# Mutating a minibinder against a PTS transporter EIIA subunit

A helical arginine, accompanied by a histidine on a strand, gave a charged landmark to the binding site on PTS transporter subunit EIIA from Ligilactobacillus saerimneri. All structures and outcomes described here were computational predictions, and none was tested by experiment.

Target sequence: MRKSSLVTGQQLTGANKQEALQQLAHAAATTLNLDEIEVKATLMTREALADTALISGIAIPHIIIDKEFTPRICVGLLASPLEDWDCLDGTKVHLLLAFAVPQRTLVHQQEIREISEMITQLADEQFCWRVSQAQTVAEVSAILSEER

Starting minibinder, 93 residues: NDLMRRLVLALGMALFDLFRNAGLVDEAIAQVRALQRRRRERRDSREVAEALEELLRFLRRFREAPEDQEEYMARMFARFIMRRQEEERRRRR

Predicted complex (target, then binder):
């Protein structure tokens, strides 16, 4: 339950990688009360440096902003896989598990630890497949928040 | 096992980004070591083990940086990414 409060997100309608990431940046900025131009810039710059697609249609974009806010995983769930965005296993991305964190913080260290625990579950191929089958953000949140 | 090596490196870079910005380098090191133990139990390839060791070396150097950590972090991150991109190009041949 407490870990699930760190998960937010929405369905996305973008038709390609760029559109999906722009929608994710808009949603994250709105939910977290952050500057959308800054969120988009940090997200796109990091993605261009190194692709964040994993396996099973999952990508983990990075949003790092130099402002205080409660860290979150921002979920973007697409109805159809993105044909221009390949995962390491050849699957097409349809699930975005972005993390949004303050660039510097002394008060949110516990939330960052909890997010890291949720992200490290993706080192398990079966876990990736399970979360990739989720059809709602609530299902994604429940799976990510399971006790380990 | 090239897929698992790439997955582990991608997750390591995510952990690096998560923790370097919060000043929790010791926690990042602890989590990468825990991942090493889990992968050792699964008997992953030598390349996976080497990738995890490379990540640990970068994290330890980051912890011990003598000047502005942010600038040092940016240099180490860029080198880590460039090495990965070069390795990926070599493997595609």
């Amino acid at each position: 339950m407490r870990k699930s409060s760190l998960v937010t997100g929405q369905q996305l309608t973008g038709a390609n990688k760029q559109e999906a990431l722009q929608q994710l940046a808009h949603a994250a900025a709105t939910t977290l009360n952050l500057d959308e131009i800054e969120v988009k810039a940090t997200l796109m710059t990091r993605e261009a440096l190194a692709d964040t697609a994993l396996i099973s249609g999952i990508a983990i974009p990075h949003i790092i902003i130099d402002k205080e806010f409660t860290p979150r995983i921002c979920v973007g769930l697409l109805a159809s896989p993105l044909e221009d965005w390949d995962c390491l296993d050849g699957t097409k991305v349809h699930l975005l598990l972005a993390f949004a964190v303050p660039q510097r913080t002394l008060v949110h260290q516990q939330e960052i630890r909890e997010i890291s625990e949720m992200i490290t579950q993706l080192a398990d191929e079966q876990f990736c497949w399970r979360v990739s089958q989720a059809q709602t953000v609530a299902e994604v949140s429940a799976i990510l928040s399971e006790e380990r | 096992n090239d897929l698992m090596r790439r997955l582990v490196l991608a997750l390591g870079m995510a952990l690096f980004d998560l923790f370097r910005n919060a000043g929790l380098v010791d926690e990042a090191i602890a989590q990468v070591r825990a991942l090493q133990r889990r992968r050792r139990e699964r008997r992953d390839s030598r390349e996976v083990a080497e990738a995890l060791e490379e990540l640990l070396r970068f994290l330890r150097r980051f912890r011990e940086a003598p000047e502005d950590q942010e600038e040092y972090m940016a240099r180490m991150f860029a080198r880590f990414i460039m090495r990965r991109q070069e390795e990926e190009r070599r493997r595609r041949r």

Initially, the binder's first helix supplied most of the interface. Its D17 met that arginine and histidine, R46 and H62, while L7, L11, A14 and L18 lay against hydrophobic target residues, including L54, F99 and A123. Each variant was compared with the parent sequence, meaning the best design up to that point.

## 1. M13H

M13H was predicted to tighten the binder's hold on the target relative to the parent sequence. The first-helix methionine had only grazed the target's R46, A50 and H62, whereas histidine hydrogen-bonded to R46. A neutral imidazole can accept a hydrogen bond from arginine, which plausibly outweighed the loss of binder D17's packing against I64 and F99. The mutation was kept.

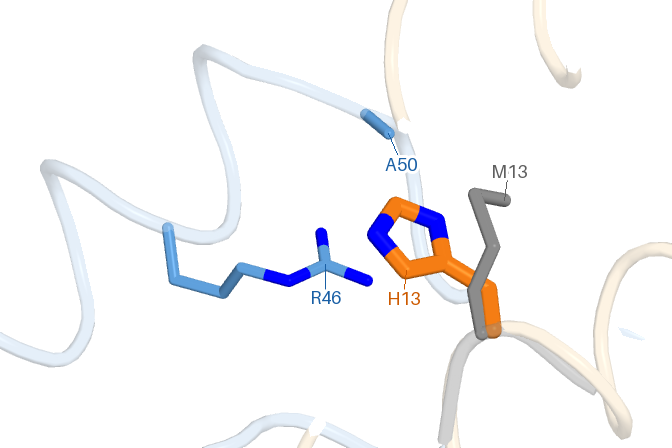
M13H beside target R46 and A50, with the old side chain gray, the new one orange and target residues blue. These views use one predicted model apiece and draw its polar contacts as dashes; a bond that most other predictions lack is treated as absent in the text.

## 2. D17S+A22M

D17S+A22M pushed predicted binding downward. Serine preserved the hydrogen bond to target H62 but gave up the salt bridge with R46. At the end of the same helix, methionine rested on target T105 and I112, while binder N21 lost its backbone hydrogen bonds to R104 and T105. Removing the charge was a likely cost, although neither mutation was tried alone. Both were discarded.

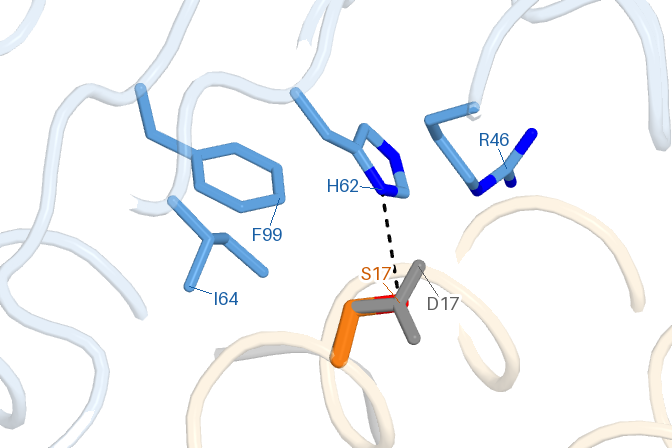
D17S with target R46, H62, I64 and F99.

## 3. R5A

The binder carrying R5A was predicted to outperform the parent sequence. Neither residue at this first-helix position touched the target consistently, so direct contacts did not explain the gain. Elsewhere, binder L15 settled against T120 and D17 regained I64 and F99, although N21 lost its backbone bond to T105. R5A was carried forward.

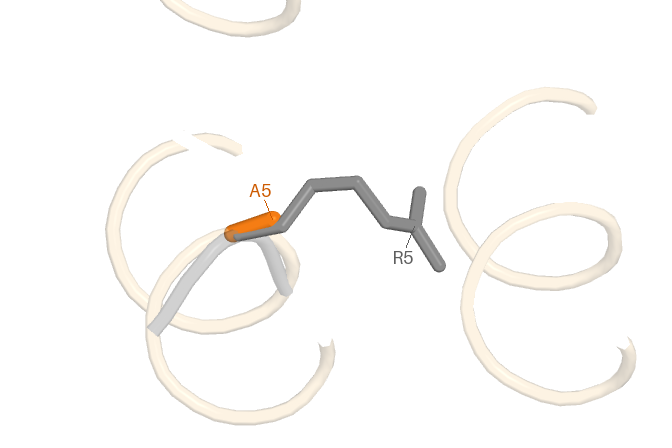
R5A, with no target residue near enough to be drawn.

## 4. L7H+L18Q

The L7H+L18Q variant, set against the parent sequence, was a much weaker binder in the model. Histidine retained contact with target L54 and I55 and hydrogen-bonded to the L122 backbone, but left A123. Glutamine stayed against F99 and S116 while losing I112 and I115. Burying polar groups in place of these first-helix leucines probably suited the hydrophobic surface poorly, though their separate costs remained unknown. The pair was dropped.

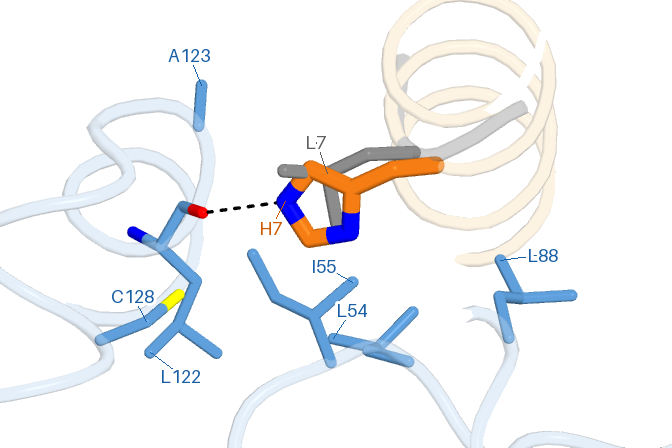
L7H among target L54, I55, L88, L122, A123 and C128.

## 5. L15P+E27D

L15P+E27D left the predicted hold on the target far looser, and the variant could not be placed with confidence. Binder L15 had contacted T120, and E27, on the second helix, had formed a salt bridge with R113. Proline lacks a backbone amide hydrogen and may have disrupted the first helix, while aspartate has less reach than glutamate. Either could have contributed, and neither was retained.

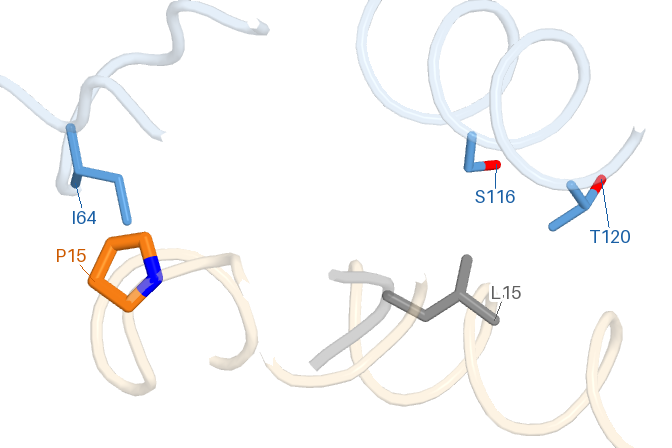
L15P overlaid on the earlier design's pose, with target I64, S116 and T120.

## 6. F62Y

F62Y moved computed binding essentially nowhere. This binder position, on the third helix, had no persistent target contact as either phenylalanine or tyrosine, so the added hydroxyl apparently found no partner across the interface. The parent sequence stood.

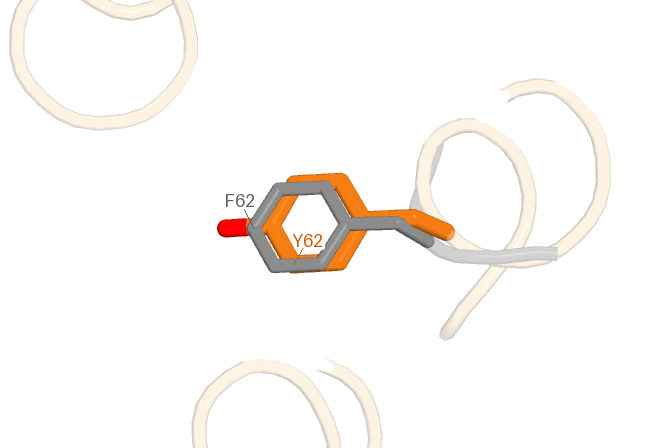
F62Y, with no target residue within drawing range.

## 7. L15Q

The binder carrying L15Q roughly matched the parent sequence in predicted binding. Where leucine had leaned on target T120, glutamine hydrogen-bonded to T120 and to the side chain and backbone of S116. Binder Q31 switched its hydrogen bond from S116 to T120, and L7 lost contact with I55. The new bonds may merely have repaid the lost packing and the cost of desolvating an amide. The mutation was not adopted here.

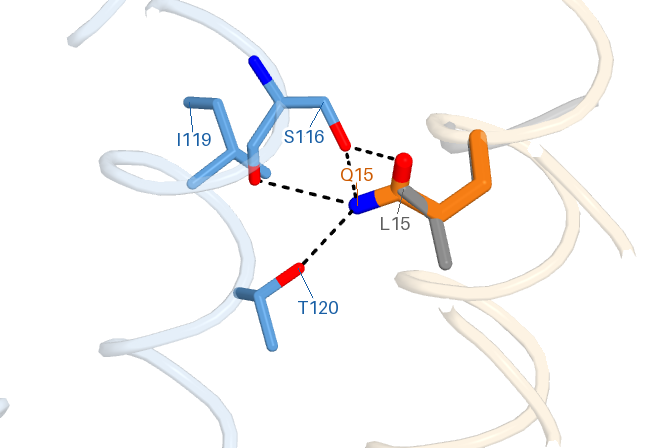
L15Q beside target S116, I119 and T120.

## 8. A14R+A22V

Against the parent sequence, A14R+A22V was expected to be a weaker binder. The small first-helix alanine had sat on target F99; arginine instead reached T52, I60 and H62, bringing its positive charge near R46. Binder H13 lost its hold on R46, and D17 its hydrogen bond to H62. Valine at position 22 contacted I112. Repulsion and crowding around R46 offered a reasonable explanation, but A14R was not isolated. Both mutations were set aside.

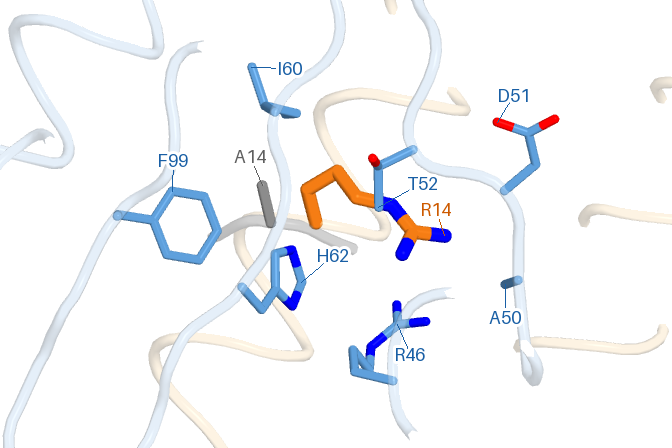
A14R among target R46, A50, D51, T52, I60, H62 and F99.

## 9. H13N+N21A

H13N+N21A loosened the modelled hold on the target. Asparagine still hydrogen-bonded to R46 but lacked the ring's packing against it. Alanine at position 21 lost contact with target Q103, although its backbone bonded to T105 and binder E70 gained a salt bridge with R104. Reduced packing at either first-helix position could have accounted for the decline, and the parent sequence was retained.

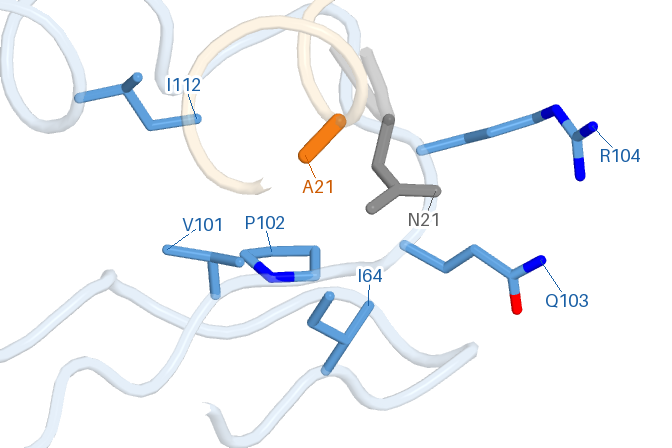
N21A with target I64, V101, P102, Q103, R104 and I112.

## 10. H13F

H13F drove predicted binding downward. Phenylalanine offered a ring without a hydrogen-bond acceptor and only brushed target R46 and H62. On the binder's fourth helix, F77 gained contact with L49, but A78 and M82 parted from L49 and A50. Together with the earlier variants, this suggested that position 13 benefited from combining polarity with packing. Histidine stayed.

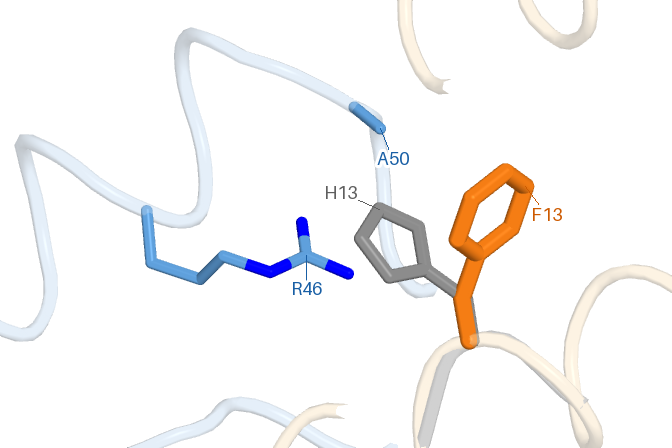
H13F beside target R46 and A50.

## 11. R38M

The binder carrying R38M surpassed the parent sequence in computed binding. The second-helix arginine had scarcely reached target T120, whereas methionine lay against A123 and D124. Binder L35 also came onto T120, while D17 left F99. A flexible, nonpolar side chain seemed to fit this edge of the site better, and R38M was incorporated.

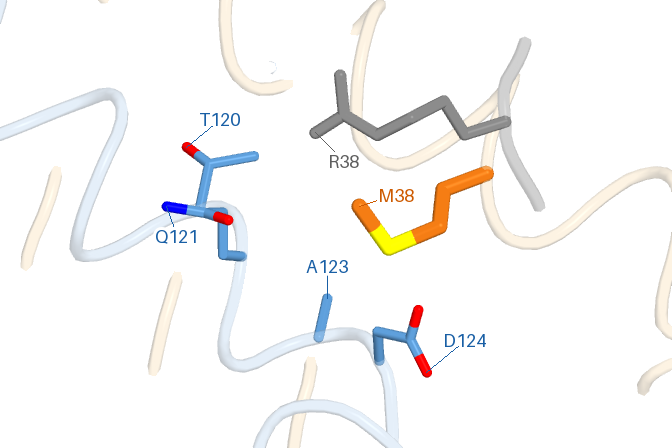
R38M with target T120, Q121, A123 and D124.

## 12. R39E

The R39E variant was predicted to be a far weaker binder than the parent sequence. This second-helix arginine had hydrogen-bonded to the target's A123 backbone and paired with E125. Glutamate made no lasting contact, and neighbouring M38 lost D124. Reversing the charge beside the acidic D124 and E125 probably replaced attraction with repulsion. Arginine was preserved.

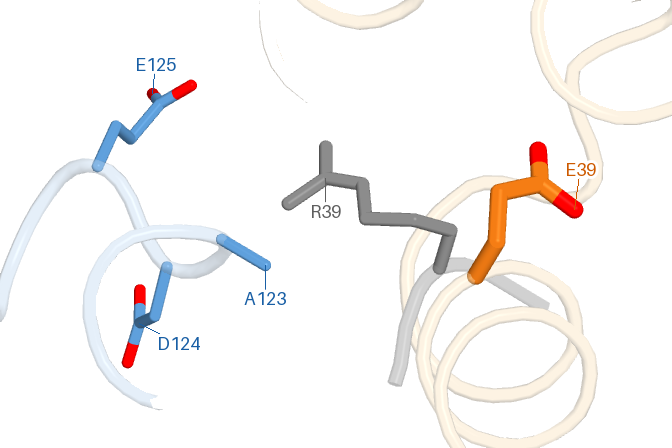
R39E near target A123, D124 and E125.

## 13. L15Q+R93Q

L15Q+R93Q tightened the predicted hold on the target. Glutamine 15 maintained leucine's packing on target S116 and again hydrogen-bonded to S116 and T120. The binder's terminal residue 93 made no stable contact before or after. Because L15Q alone had been neutral before R38M was present, the gain could have reflected that new background, R93Q or the combination. Both mutations were carried forward.

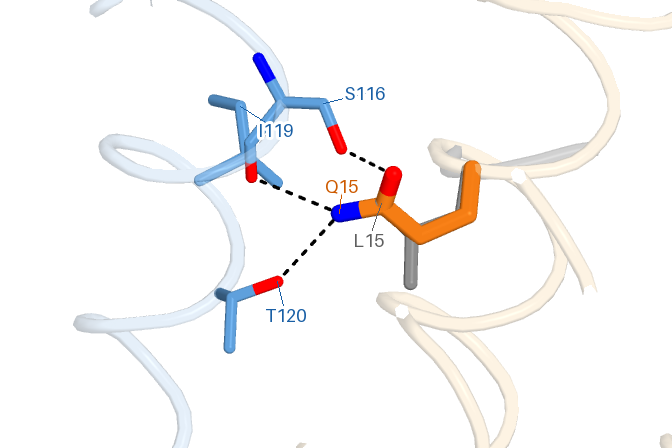
L15Q alongside target S116, I119 and T120.

## 14. M82V

M82V sent modelled binding sharply downward. Methionine had extended from the fourth helix to target A50, which the shorter, branched valine no longer reached. Binder A78 also lost L49, L11 lost L54 and H13 lost its packing on R46, although D17 recovered F99. M82 may therefore have helped seat the binder on this side of the site, and it was kept.

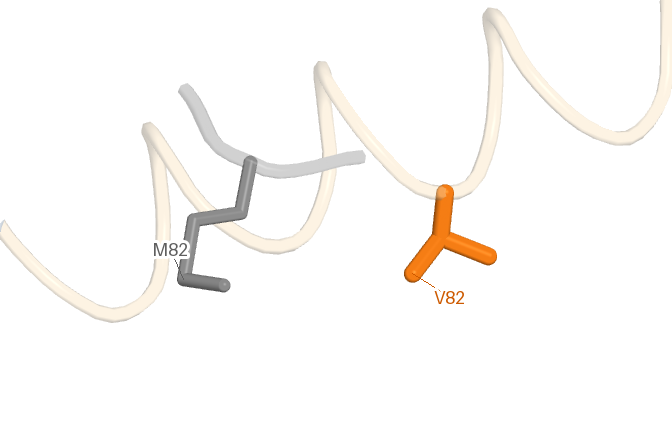
M82V, with the old binder overlaid on the new pose and no target residue close enough to draw.

## 15. G23Q

The binder carrying G23Q fell far short of the parent sequence in predicted binding. Glycine, in the loop after the first helix, had no regular target contact, and glutamine only skimmed L106 and Q109. Binder N21 lost Q103 and L11 lost L54, while D17 and Q31 gained packing on F99 and S116. These shifts did not clearly explain so large a decline; the turn may have needed a backbone conformation easier for glycine. G23Q was discarded.

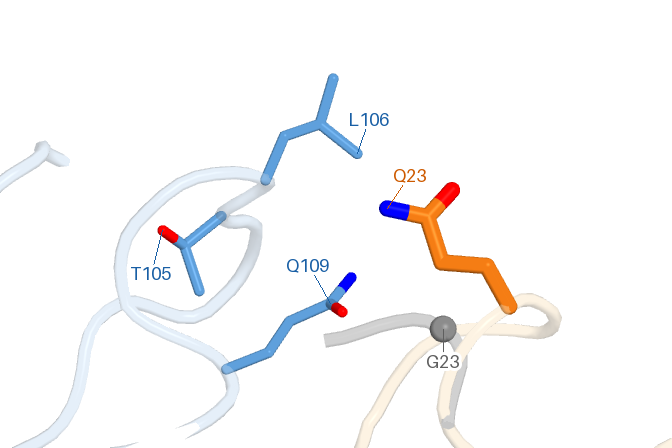
G23Q near target T105, L106 and Q109.

## The resulting design and the target's preferences

The best design carried R5A+M13H+L15Q+R38M+R93Q. It was predicted to bind far better than the starting sequence, with a confidently modelled interface.

Final sequence: NDLMARLVLALGHAQFDLFRNAGLVDEAIAQVRALQRMRRERRDSREVAEALEELLRFLRRFREAPEDQEEYMARMFARFIMRRQEEERRRRQ

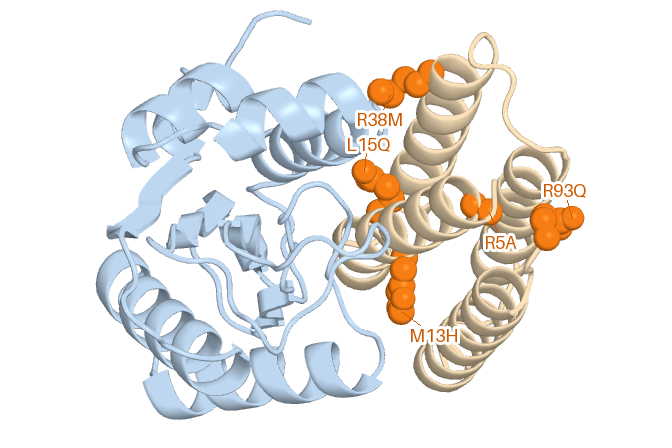
The final complex, with the target pale blue, the binder pale orange and side chains differing from the start as orange spheres.

The predictions favored a hydrophobic first-helix face, with binder L7, L11, a small A14 and L18 covering target L54, F99, I112, L122 and A123. Around target R46 and H62, they favored histidine at 13 and aspartate at 17, although the evidence for positions 7, 14, 17 and 18 came from paired mutations. Position 15 accommodated leucine or glutamine against S116 and T120. Farther out, the models preferred methionine at 38 against A123 and D124, arginine at 39 facing E125, and a long methionine at 82 reaching A50.

The same predictions argued against polar replacements for the interface leucines 7 and 18 together, positive charge near target R46, negative charge facing D124 and E125, proline within the first helix, and glutamine in place of the loop glycine at 23.